# A three-helix minibinder against a MaoC/PaaZ C-terminal domain-containing protein

The target is a MaoC/PaaZ C-terminal domain-containing protein from Haloarculaceae.

Target sequence: MLYFEDFSEGETFELSSQTLTRAEIVEFAEQWDPQPFHLGEDHGKDAVFDGLVASGLHTLCLGSRTMITEVMNESANMGGKGITDISFHRPVEPEDTLTGRLDVLETTATHPERGDVTFELTMTTPDGAPVLSATYVSILGRRPDA

Starting binder, 82 residues: SSDEEDAQLLQQLKQVKEQLQQAQQMLKQAKASGDEAAKKQAAAMIRQLRKQETQLQLENQKSDNPELKAAVAELVKEFKSN

In silico complex, binder last:
Amino acid sequence: MLYFEDFSEGETFELSSQTLTRAEIVEFAEQWDPQPFHLGEDHGKDAVFDGLVASGLHTLCLGSRTMITEVMNESANMGGKGITDISFHRPVEPEDTLTGRLDVLETTATHPERGDVTFELTMTTPDGAPVLSATYVSILGRRPDA
Amino acid sequence: SSDEEDAQLLQQLKQVKEQLQQAQQMLKQAKASGDEAAKKQAAAMIRQLRKQETQLQLENQKSDNPELKAAVAELVKEFKSN
């Protein structure tokens, strides 16, 4: 189990790659972000994008899922304070493979029993091009027998 | 961009990724020894190298050269498990 003290500024966690299918893009958009260009309904000369693109919110959720399953579930996670500075750098298309990276930006001992760890999540394409970045502030329990 | 500029970009990105790998090892060693000053120094190096990496990736995104993009993708793949 990783406690607050086990995270140091500058540490990186490489997260698993995920490939996003057309069906997944449409299914997510129908529930959470039903804009025409996320549903395959944006076409012709007035189209905003050159084909179907995933919701930026979908990309954020993919990153959060791997952050949770591969890092936060292995920690004394007490929940999140917030997600800030969300930037969508590039459109995501069907069959794109995305890889997450979690960088520890800051750790702050806020309480004798817990502290805040600030992460930057970056989602990239196989050539390392940024797709999404976001800042997560997580609350982590401190080691009980210091 | 020319073939020479693309080769330079690829070499610079490789150097930055190698330096990041070294800085991450320095951080790991500093963390194990409890050396707070060394941890801060390694963290600062990593932060600077990540900025350089991002800048080089933005330059790669502007390129229309498919051979450069494929070479960068292979480079990223080589360092992904580190």
């Amino acid at each position: 189990m990783l406690y607050f003290e086990d995270f140091s500024e500058g540490e990186t966690f490489e997260l698993s790659s995920q490939t996003l299918t057309r069906a997944e893009i449409v299914e997510f958009a129908e529930q959470w972000d039903p804009q025409p260009f996320h549903l395959g309904e944006d076409h012709g000369k007035d189209a905003v994008f050159d084909g179907l693109v995933a919701s930026g919110l979908h990309t954020l959720c993919l990153g959060s899922r791997t952050m949770i399953t591969e890092v936060m579930n292995e920690s004394a996670n007490m929940g999140g304070k917030g997600i800030t500075d969300i930037s969508f750098h590039r459109p995501v298309e069907p069959e794109d493979t995305l890889t997450g990276r979690l960088d520890v930006l800051e750790t702050t001992a806020t309480h004798p029993e817990r502290g805040d760890v600030t992460f930057e999540l970056t989602m990239t394409t196989p050539d390392g091009a940024p797709v999404l970045s976001a800042t997560y502030v997580s609350i982590l329990g401190r080691r009980p027998d210091a | 961009s020319s073939d020479e500029e693309d080769a330079q970009l690829l070499q610079q990105l490789k150097q930055v990724k190698e330096q990041l790998q070294q800085a991450q090892q320095m951080l790991k060693q500093a963390k194990a020894s409890g050396d707070e000053a060394a941890k801060k120094q390694a963290a600062a190096m990593i932060r600077q190298l990540r900025k350089q990496e991002t800048q080089l990736q933005l330059e790669n995104q502007k390129s229309d050269n498919p051979e450069l993009k494929a070479a960068v993708a292979e480079l990223v793949k080589e360092f992904k498990s580190n």

Structures and outcomes alike were computed, not measured: each effect reported here rests on how a structure-prediction model scored the interface.

Round 1. Lys39→Ala, on the binder's helix 2, appeared to have essentially no effect on predicted binding to the target, and the starting design remained the current lead. Lys39 had only grazed the target's Ser8, and Ala39 had no lasting contact at all. Elsewhere, binder residues Leu27 and Lys31 lost their packing against the target's Glu11, while Arg47 came to rest on Leu105 and Gln57 gained contacts with Gly128 and Pro130. The likely reason for the flat result is that a side chain with so little contact had little to lose.

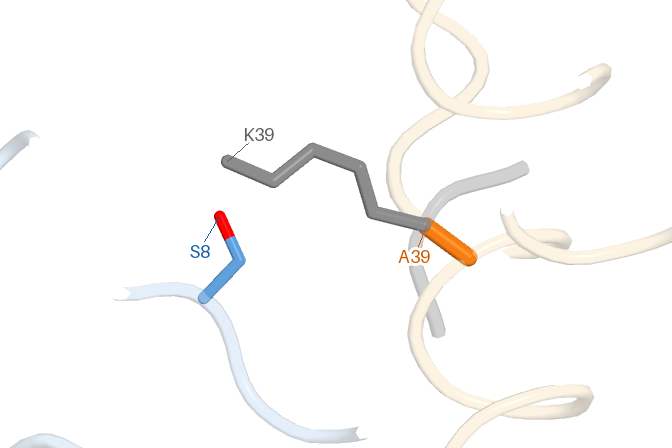
Lys39→Ala beside the target's Ser8, with the old side chain in gray, the new one in orange and the target in blue. The close-ups each come from a single predicted structure, whose polar contacts are dashed; the discussion ignores those that don't recur across predictions.

Round 2. Introduced together into the current lead, Lys31→Arg on helix 1 and Arg50→Asn on helix 2 produced a large predicted loss in binding to the target, and neither was kept. Lys31 had paired with the target's Glu11 and hydrogen-bonded to the backbone of Asp6. Arg50 had formed a salt bridge with Asp103 and a hydrogen bond to Thr12, while lying against the like-charged Arg101. The model found no reliable bound arrangement for the double variant, so its new contacts cannot be read. Arginine keeps the positive charge at position 31, whereas neutral asparagine cannot form a salt bridge with Asp103; that may have mattered, but the two edits were never separated.

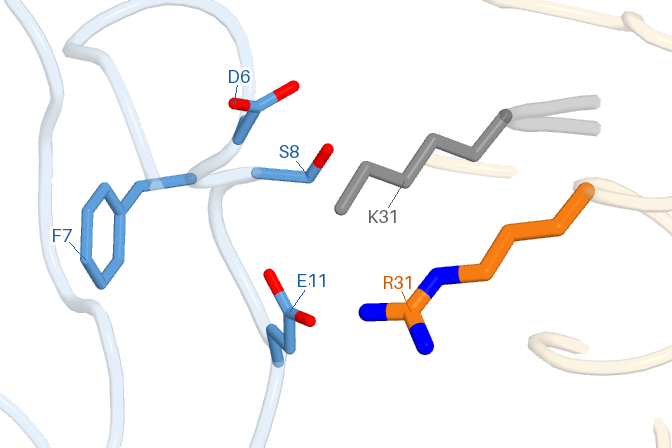
Lys31→Arg near the target's Asp6, Phe7, Ser8 and Glu11.

Round 3. With Lys69→Arg, on helix 3, the predicted affinity of the binder for the target stayed about where it was, and the lead did not change. Both the old and the new side chain sat at the margin of the interface, only just reaching the target's Asp127. Since lysine and arginine are both long and positively charged, the swap probably left the attraction to this acidic residue much as before.

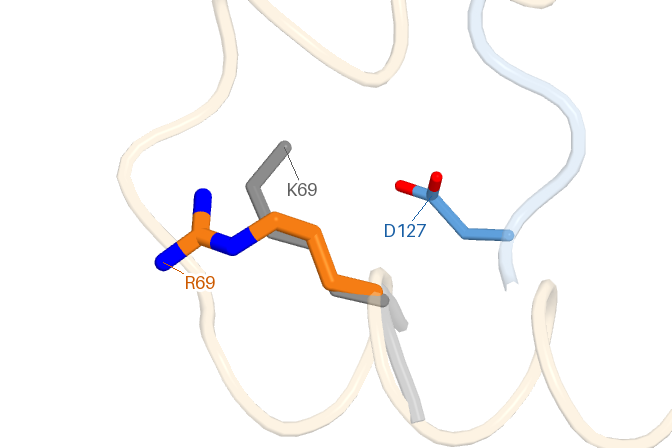
Lys69→Arg beside the target's Asp127.

Round 4. In comparison to the current lead, the binder carrying Val72→Tyr showed a large predicted loss of affinity for the target, and valine was retained. Val72, on helix 3, had packed against Asp127 in a target loop. No trustworthy bound pose emerged for the variant, so what Tyr72 would touch is unknown. Tyrosine is far bulkier than valine, and a plausible inference is that the space beside this loop does not accommodate it.

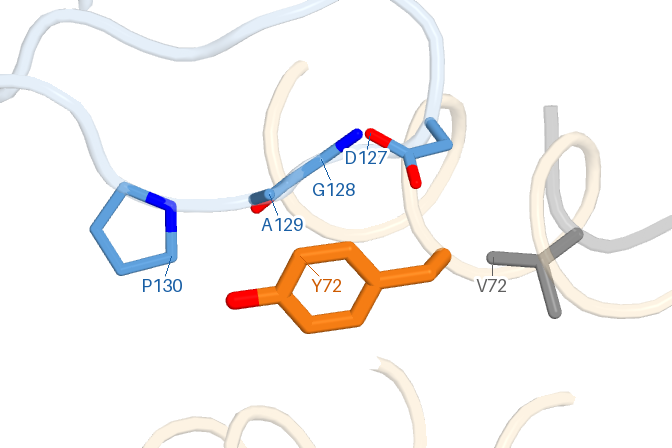
Val72→Tyr laid onto the earlier design's pose, near the target's Asp127, Gly128, Ala129 and Pro130.

Round 5. If Glu53→Trp and Gln61→Leu were made together on helix 2, binding of this binder to the target would probably be severely compromised, and the lead stood. Glu53 had lain at the edge of contact with the target's Arg101, while Gln61 had packed on Arg90 and Ala129. The model could not place the variant with confidence. Tryptophan removes a negative charge close to a positive arginine, which may have hurt, but this round alone cannot divide the loss between the two edits.

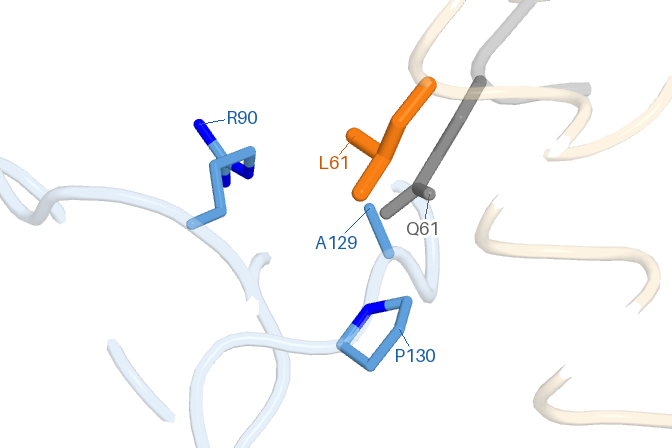
Gln61→Leu near the target's Arg90, Ala129 and Pro130.

Round 6. Ala73→Lys, on helix 3, appeared to leave predicted binding to the target about the same, so the lead kept its alanine. Ala73 had packed on Asp127; Lys73 did so too and also reached Pro126. The extra contact, even with a positive charge beside an acidic residue, brought no visible benefit. One reading is that this spot lies at the rim of the interface, where added reach counts for little.

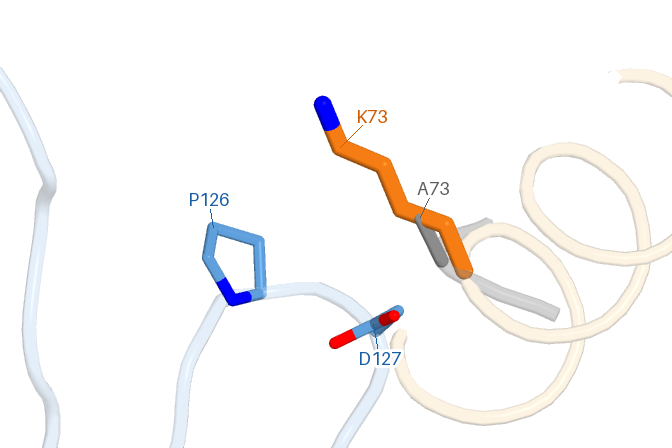
Ala73→Lys beside the target's Pro126 and Asp127.

Round 7. Introduced into the current lead, Asn60→Asp produced a predicted loss in binding to the target, and it was not adopted. Asn60, near the end of helix 2, had just brushed the target's Asp127; Asp60 made no steady contact. Nearby, Gln57 gave up its hydrogen bond to the backbone of Asp127 and formed one to the backbone of Gly128 instead, and also packed on Pro130. Two negative charges repel, so an aspartate facing Asp127 was probably unwelcome.

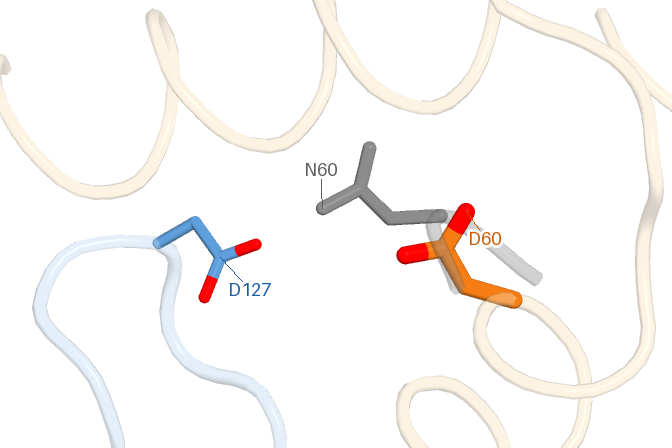
Asn60→Asp beside the target's Asp127.

Round 8. With Glu53→Val, the predicted affinity of the binder for the target fell sharply, and the lead was unchanged. This was the position altered to tryptophan in round 5, now edited on its own. Glu53 had made only marginal contact with Arg101, and the variant gave no dependable pose. Valine is uncharged, so the likeliest loss is the attraction between glutamate and the target's arginine, which can act even without close packing.

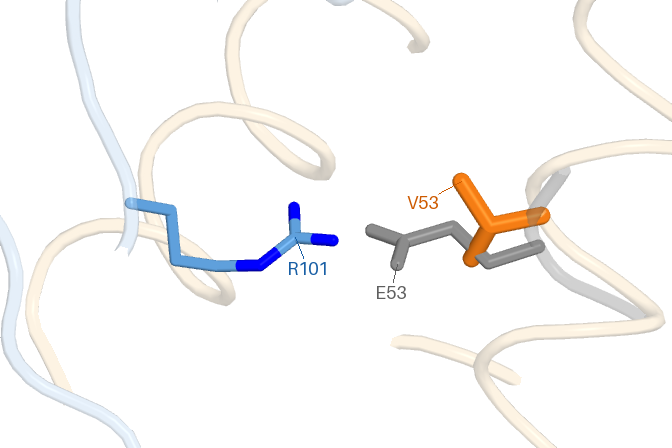
Glu53→Val laid onto the earlier design's pose, near the target's Arg101.

Round 9. In comparison to the current lead, the binder carrying Leu27→Lys showed a large predicted loss of affinity for the target, and leucine stayed. Leu27, on helix 1, had packed against Gly10 and Glu11 on a target strand. With lysine there, the model no longer settled on a convincing complex. Lysine's longer, unbranched and charged chain is probably a poor replacement for compact, greasy leucine.

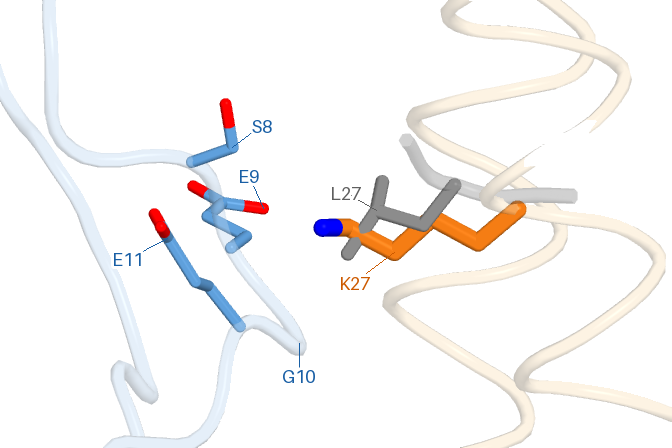
Leu27→Lys near the target's Ser8, Glu9, Gly10 and Glu11.

Round 10. If Arg47→Ile were made on helix 2, binding of this binder to the target would probably be improved; the edit was carried forward, giving a new current lead. Arg47 had no steady contact in the previous lead, while Ile47 packed on the target's Leu105. Gln57 also gained a hydrogen bond to the backbone of Gly128 and packing on Pro130, and Leu58 met His89. Some contacts from Leu27 and Lys31 to Glu11 and Asp6 were lost in exchange. A nonpolar side chain set against a leucine is the probable source of the gain.

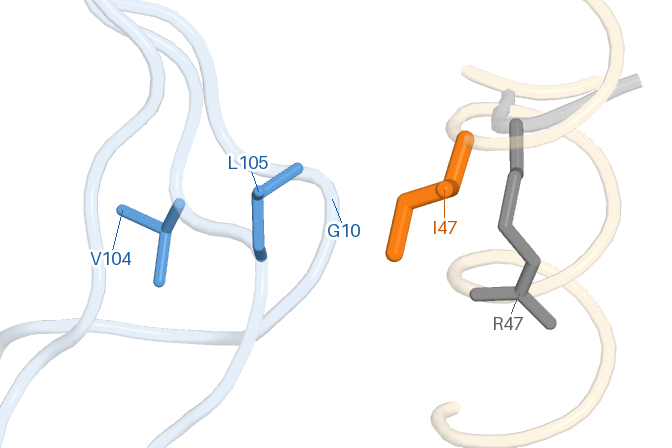
Arg47→Ile near the target's Gly10, Val104 and Leu105.

Round 11. Gln61→Leu, now made alone and alongside Ile47, appeared to have essentially no effect on predicted binding to the target, and glutamine stayed in the lead. Gln61 had packed on Ala129 and hydrogen-bonded to the backbone of Pro130. Leu61 gave up that hydrogen bond but packed on Arg90, Ala129 and Pro130. Nonpolar packing may have roughly offset the lost polar contact.

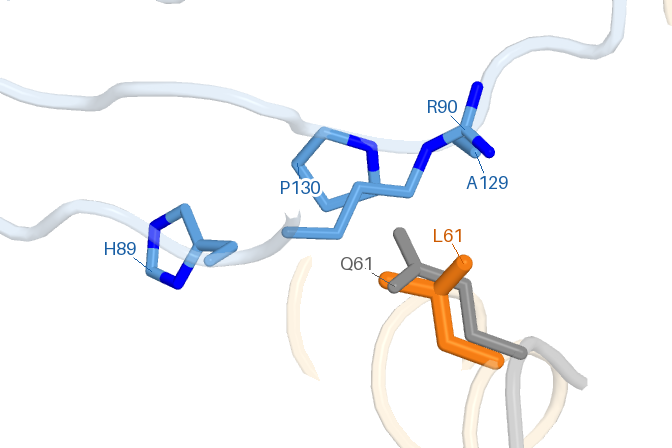
Gln61→Leu near the target's His89, Arg90, Ala129 and Pro130.

Round 12. Introduced into the current lead, Ala73→Met produced almost no net change in predicted binding to the target, and alanine was kept. Ala73 was by now scarcely in contact with Asp127, whereas Met73 packed on both Asp127 and Pro126. As with lysine in round 6, a longer side chain found more to touch without a predicted benefit, which fits a position at the rim.

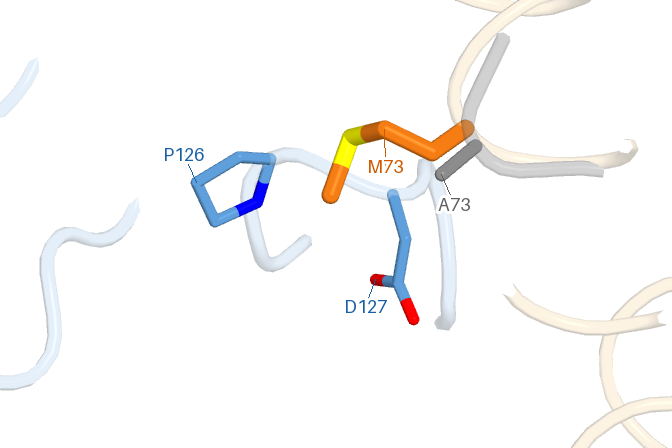
Ala73→Met beside the target's Pro126 and Asp127.

Round 13. With Glu53→Ser, the predicted affinity of the binder for the target dropped steeply, and the lead held. Glu53 still had only slight contact with Arg101, and once more the variant yielded no reliable pose. Serine is small and polar, unlike valine or tryptophan, but it shares their lack of negative charge. That common feature is the simplest explanation for the losses seen at this position.

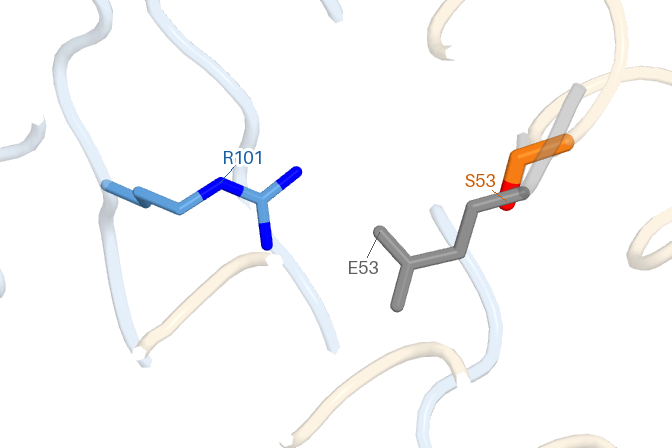
Glu53→Ser near the target's Arg101.

Round 14. In comparison to the current lead, the binder carrying Gln61→Gly and Ser63→Asn showed a predicted gain in affinity for the target, and both edits entered a new lead. Gln61 had packed on Ala129 and bonded to the backbone of Pro130; Gly61 instead used its own backbone to hydrogen-bond to Arg90. Residue 63, in the loop after helix 2, had no steady contact before or after. Nearby, Asn60 gained a hydrogen bond to Asp127 and Lys69 a salt bridge with it, while Val76 lost its packing there. These new polar contacts may account for the gain, but the edits came as a pair and neither can be credited alone.

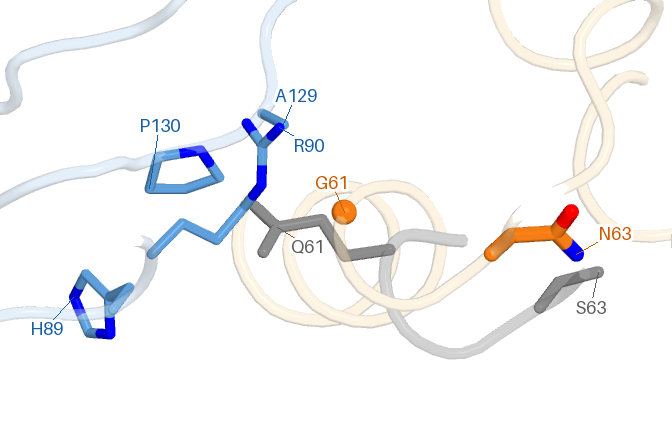
Gln61→Gly and Ser63→Asn, with the target's His89, Arg90, Ala129 and Pro130.

Round 15. If Glu59→Ala were made on helix 2, binding of this binder to the target would probably be compromised, so glutamate was retained. Neither side chain held any steady contact with the target. The change appeared next door: Gln57 lost its hydrogen bond to the backbone of Asp127, and Asn60 lost its bond to the same residue. The effect was therefore probably indirect, though the contacts do not show how residue 59 supports its neighbors.

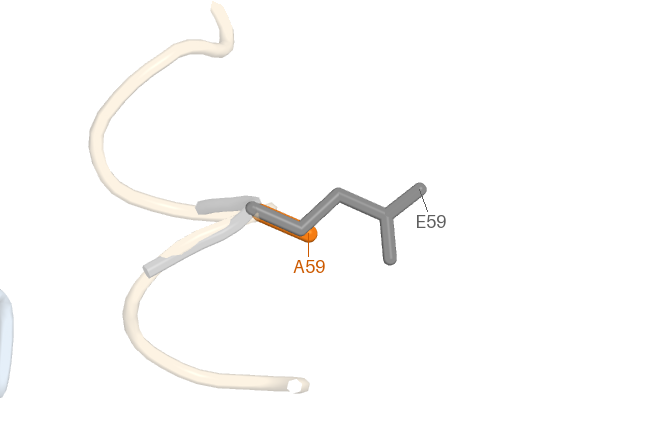
Glu59→Ala on the binder, with no target residue close enough to be drawn.

Round 16. Asp3→Pro, near the start of helix 1, appeared to have essentially no effect on predicted binding to the target, and the lead was unaltered. Neither residue touched the target steadily, and no contact elsewhere shifted. The site is probably too remote from the interface to matter.

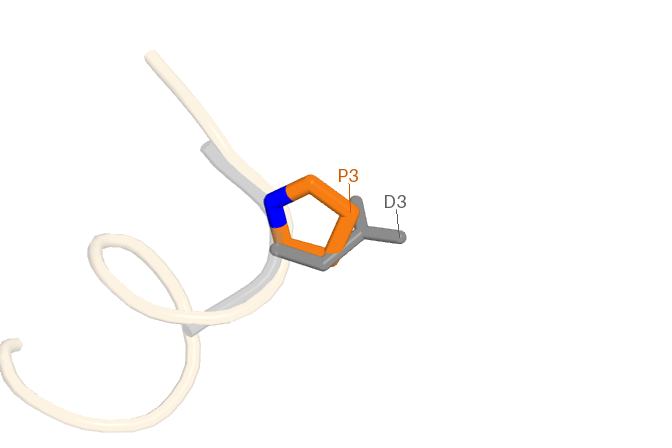
Asp3→Pro on the binder, with no target residue close enough to be drawn.

Round 17. Introduced into the current lead, Leu27→Met produced a large predicted loss in binding to the target, and it was rejected. Leu27 had packed on Gly10, whereas Met27 made only glancing contact with Glu9. Ile47 moved onto Gly10, but Lys31 lost both its salt bridge with Glu11 and its packing on Ser8. Methionine is nonpolar too, so greasiness alone seems not to be enough here; like lysine, it is longer and less compact than leucine.

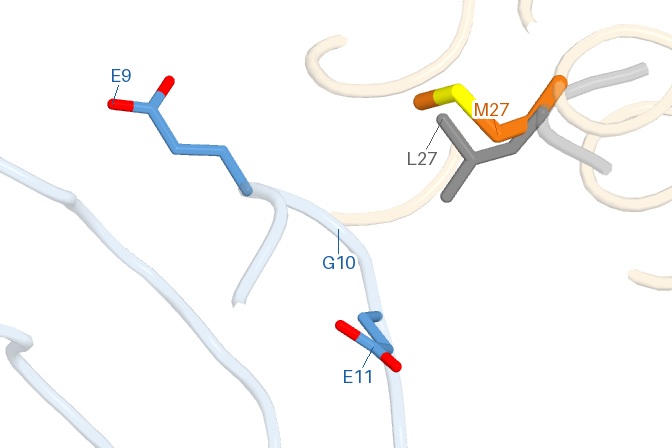
Leu27→Met near the target's Glu9, Gly10 and Glu11.

Round 18. With Lys17→Phe, on helix 1, the predicted affinity of the binder for the target rose, and the edit joined the lead. Neither Lys17 nor Phe17 had steady contact with the target. The one recorded shift was at Lys80, on helix 3, which gained packing and a salt bridge with the target's Glu14. That new charge pair may contribute, but the contacts do not explain how residue 17 brought it about.

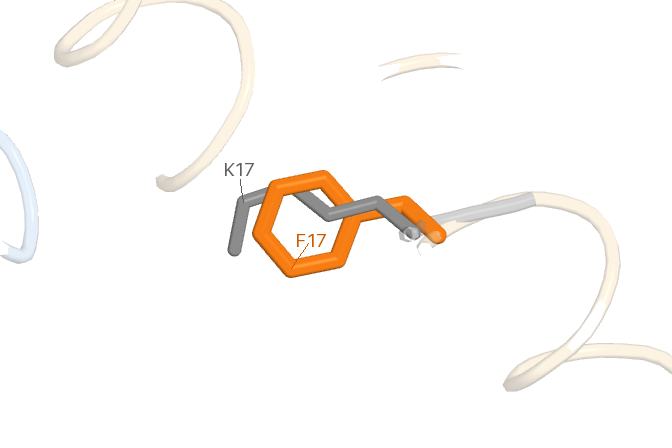
Lys17→Phe on the binder, with no target residue close enough to be drawn.

The best design overall was this last lead, which combines Phe17, Ile47, Gly61 and Asn63 and is predicted to bind far better than the starting binder.

Final sequence: SSDEEDAQLLQQLKQVFEQLQQAQQMLKQAKASGDEAAKKQAAAMIIQLRKQETQLQLENGKNDNPELKAAVAELVKEFKSN

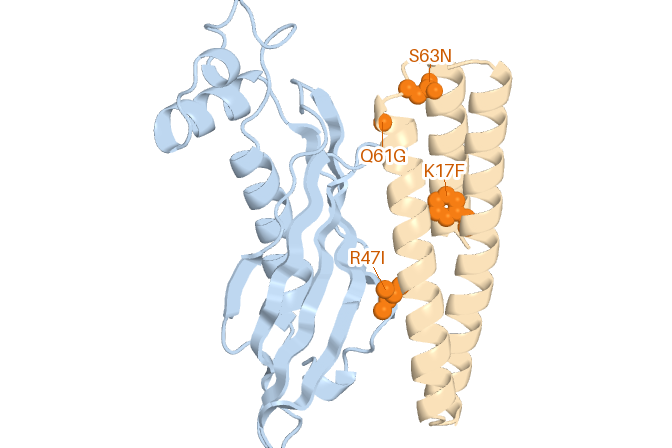
The whole final complex, with the target in pale blue, the binder in pale orange and the side chains that differ from the start as orange spheres.

What the predictions favor against this target is a compact nonpolar contact flanked by well-matched charges. At position 27, leucine against Gly10 is the safest choice, since both lysine and methionine brought large predicted losses. At position 47, isoleucine suits Leu105 better than arginine did. Position 53 should keep its glutamate, which pairs with Arg101 in the final model; every uncharged replacement was accompanied by a large loss, although tryptophan was tried only with a second edit. Arg50, with Asp103 and Thr12, and Lys31, with Glu11, look like sound charge pairs, but they were tested only together.

Around Asp127, the predictions favor side chains that are positive or can hydrogen-bond without negative charge: Lys69, Asn60 and Gln57 all serve there. An aspartate at position 60 is best avoided, as is a tyrosine at position 72. Position 61 tolerated leucine, and glycine came with a gain only alongside Asn63, so its own share is unknown. Position 73 accepted alanine, lysine or methionine alike, and positions 3 and 39 also appeared forgiving.

Finally, residues without target contact still deserve care. Glu59 is worth keeping and Phe17 worth including, though the reasons for both remain uncertain. Lys80 is well placed to meet Glu14.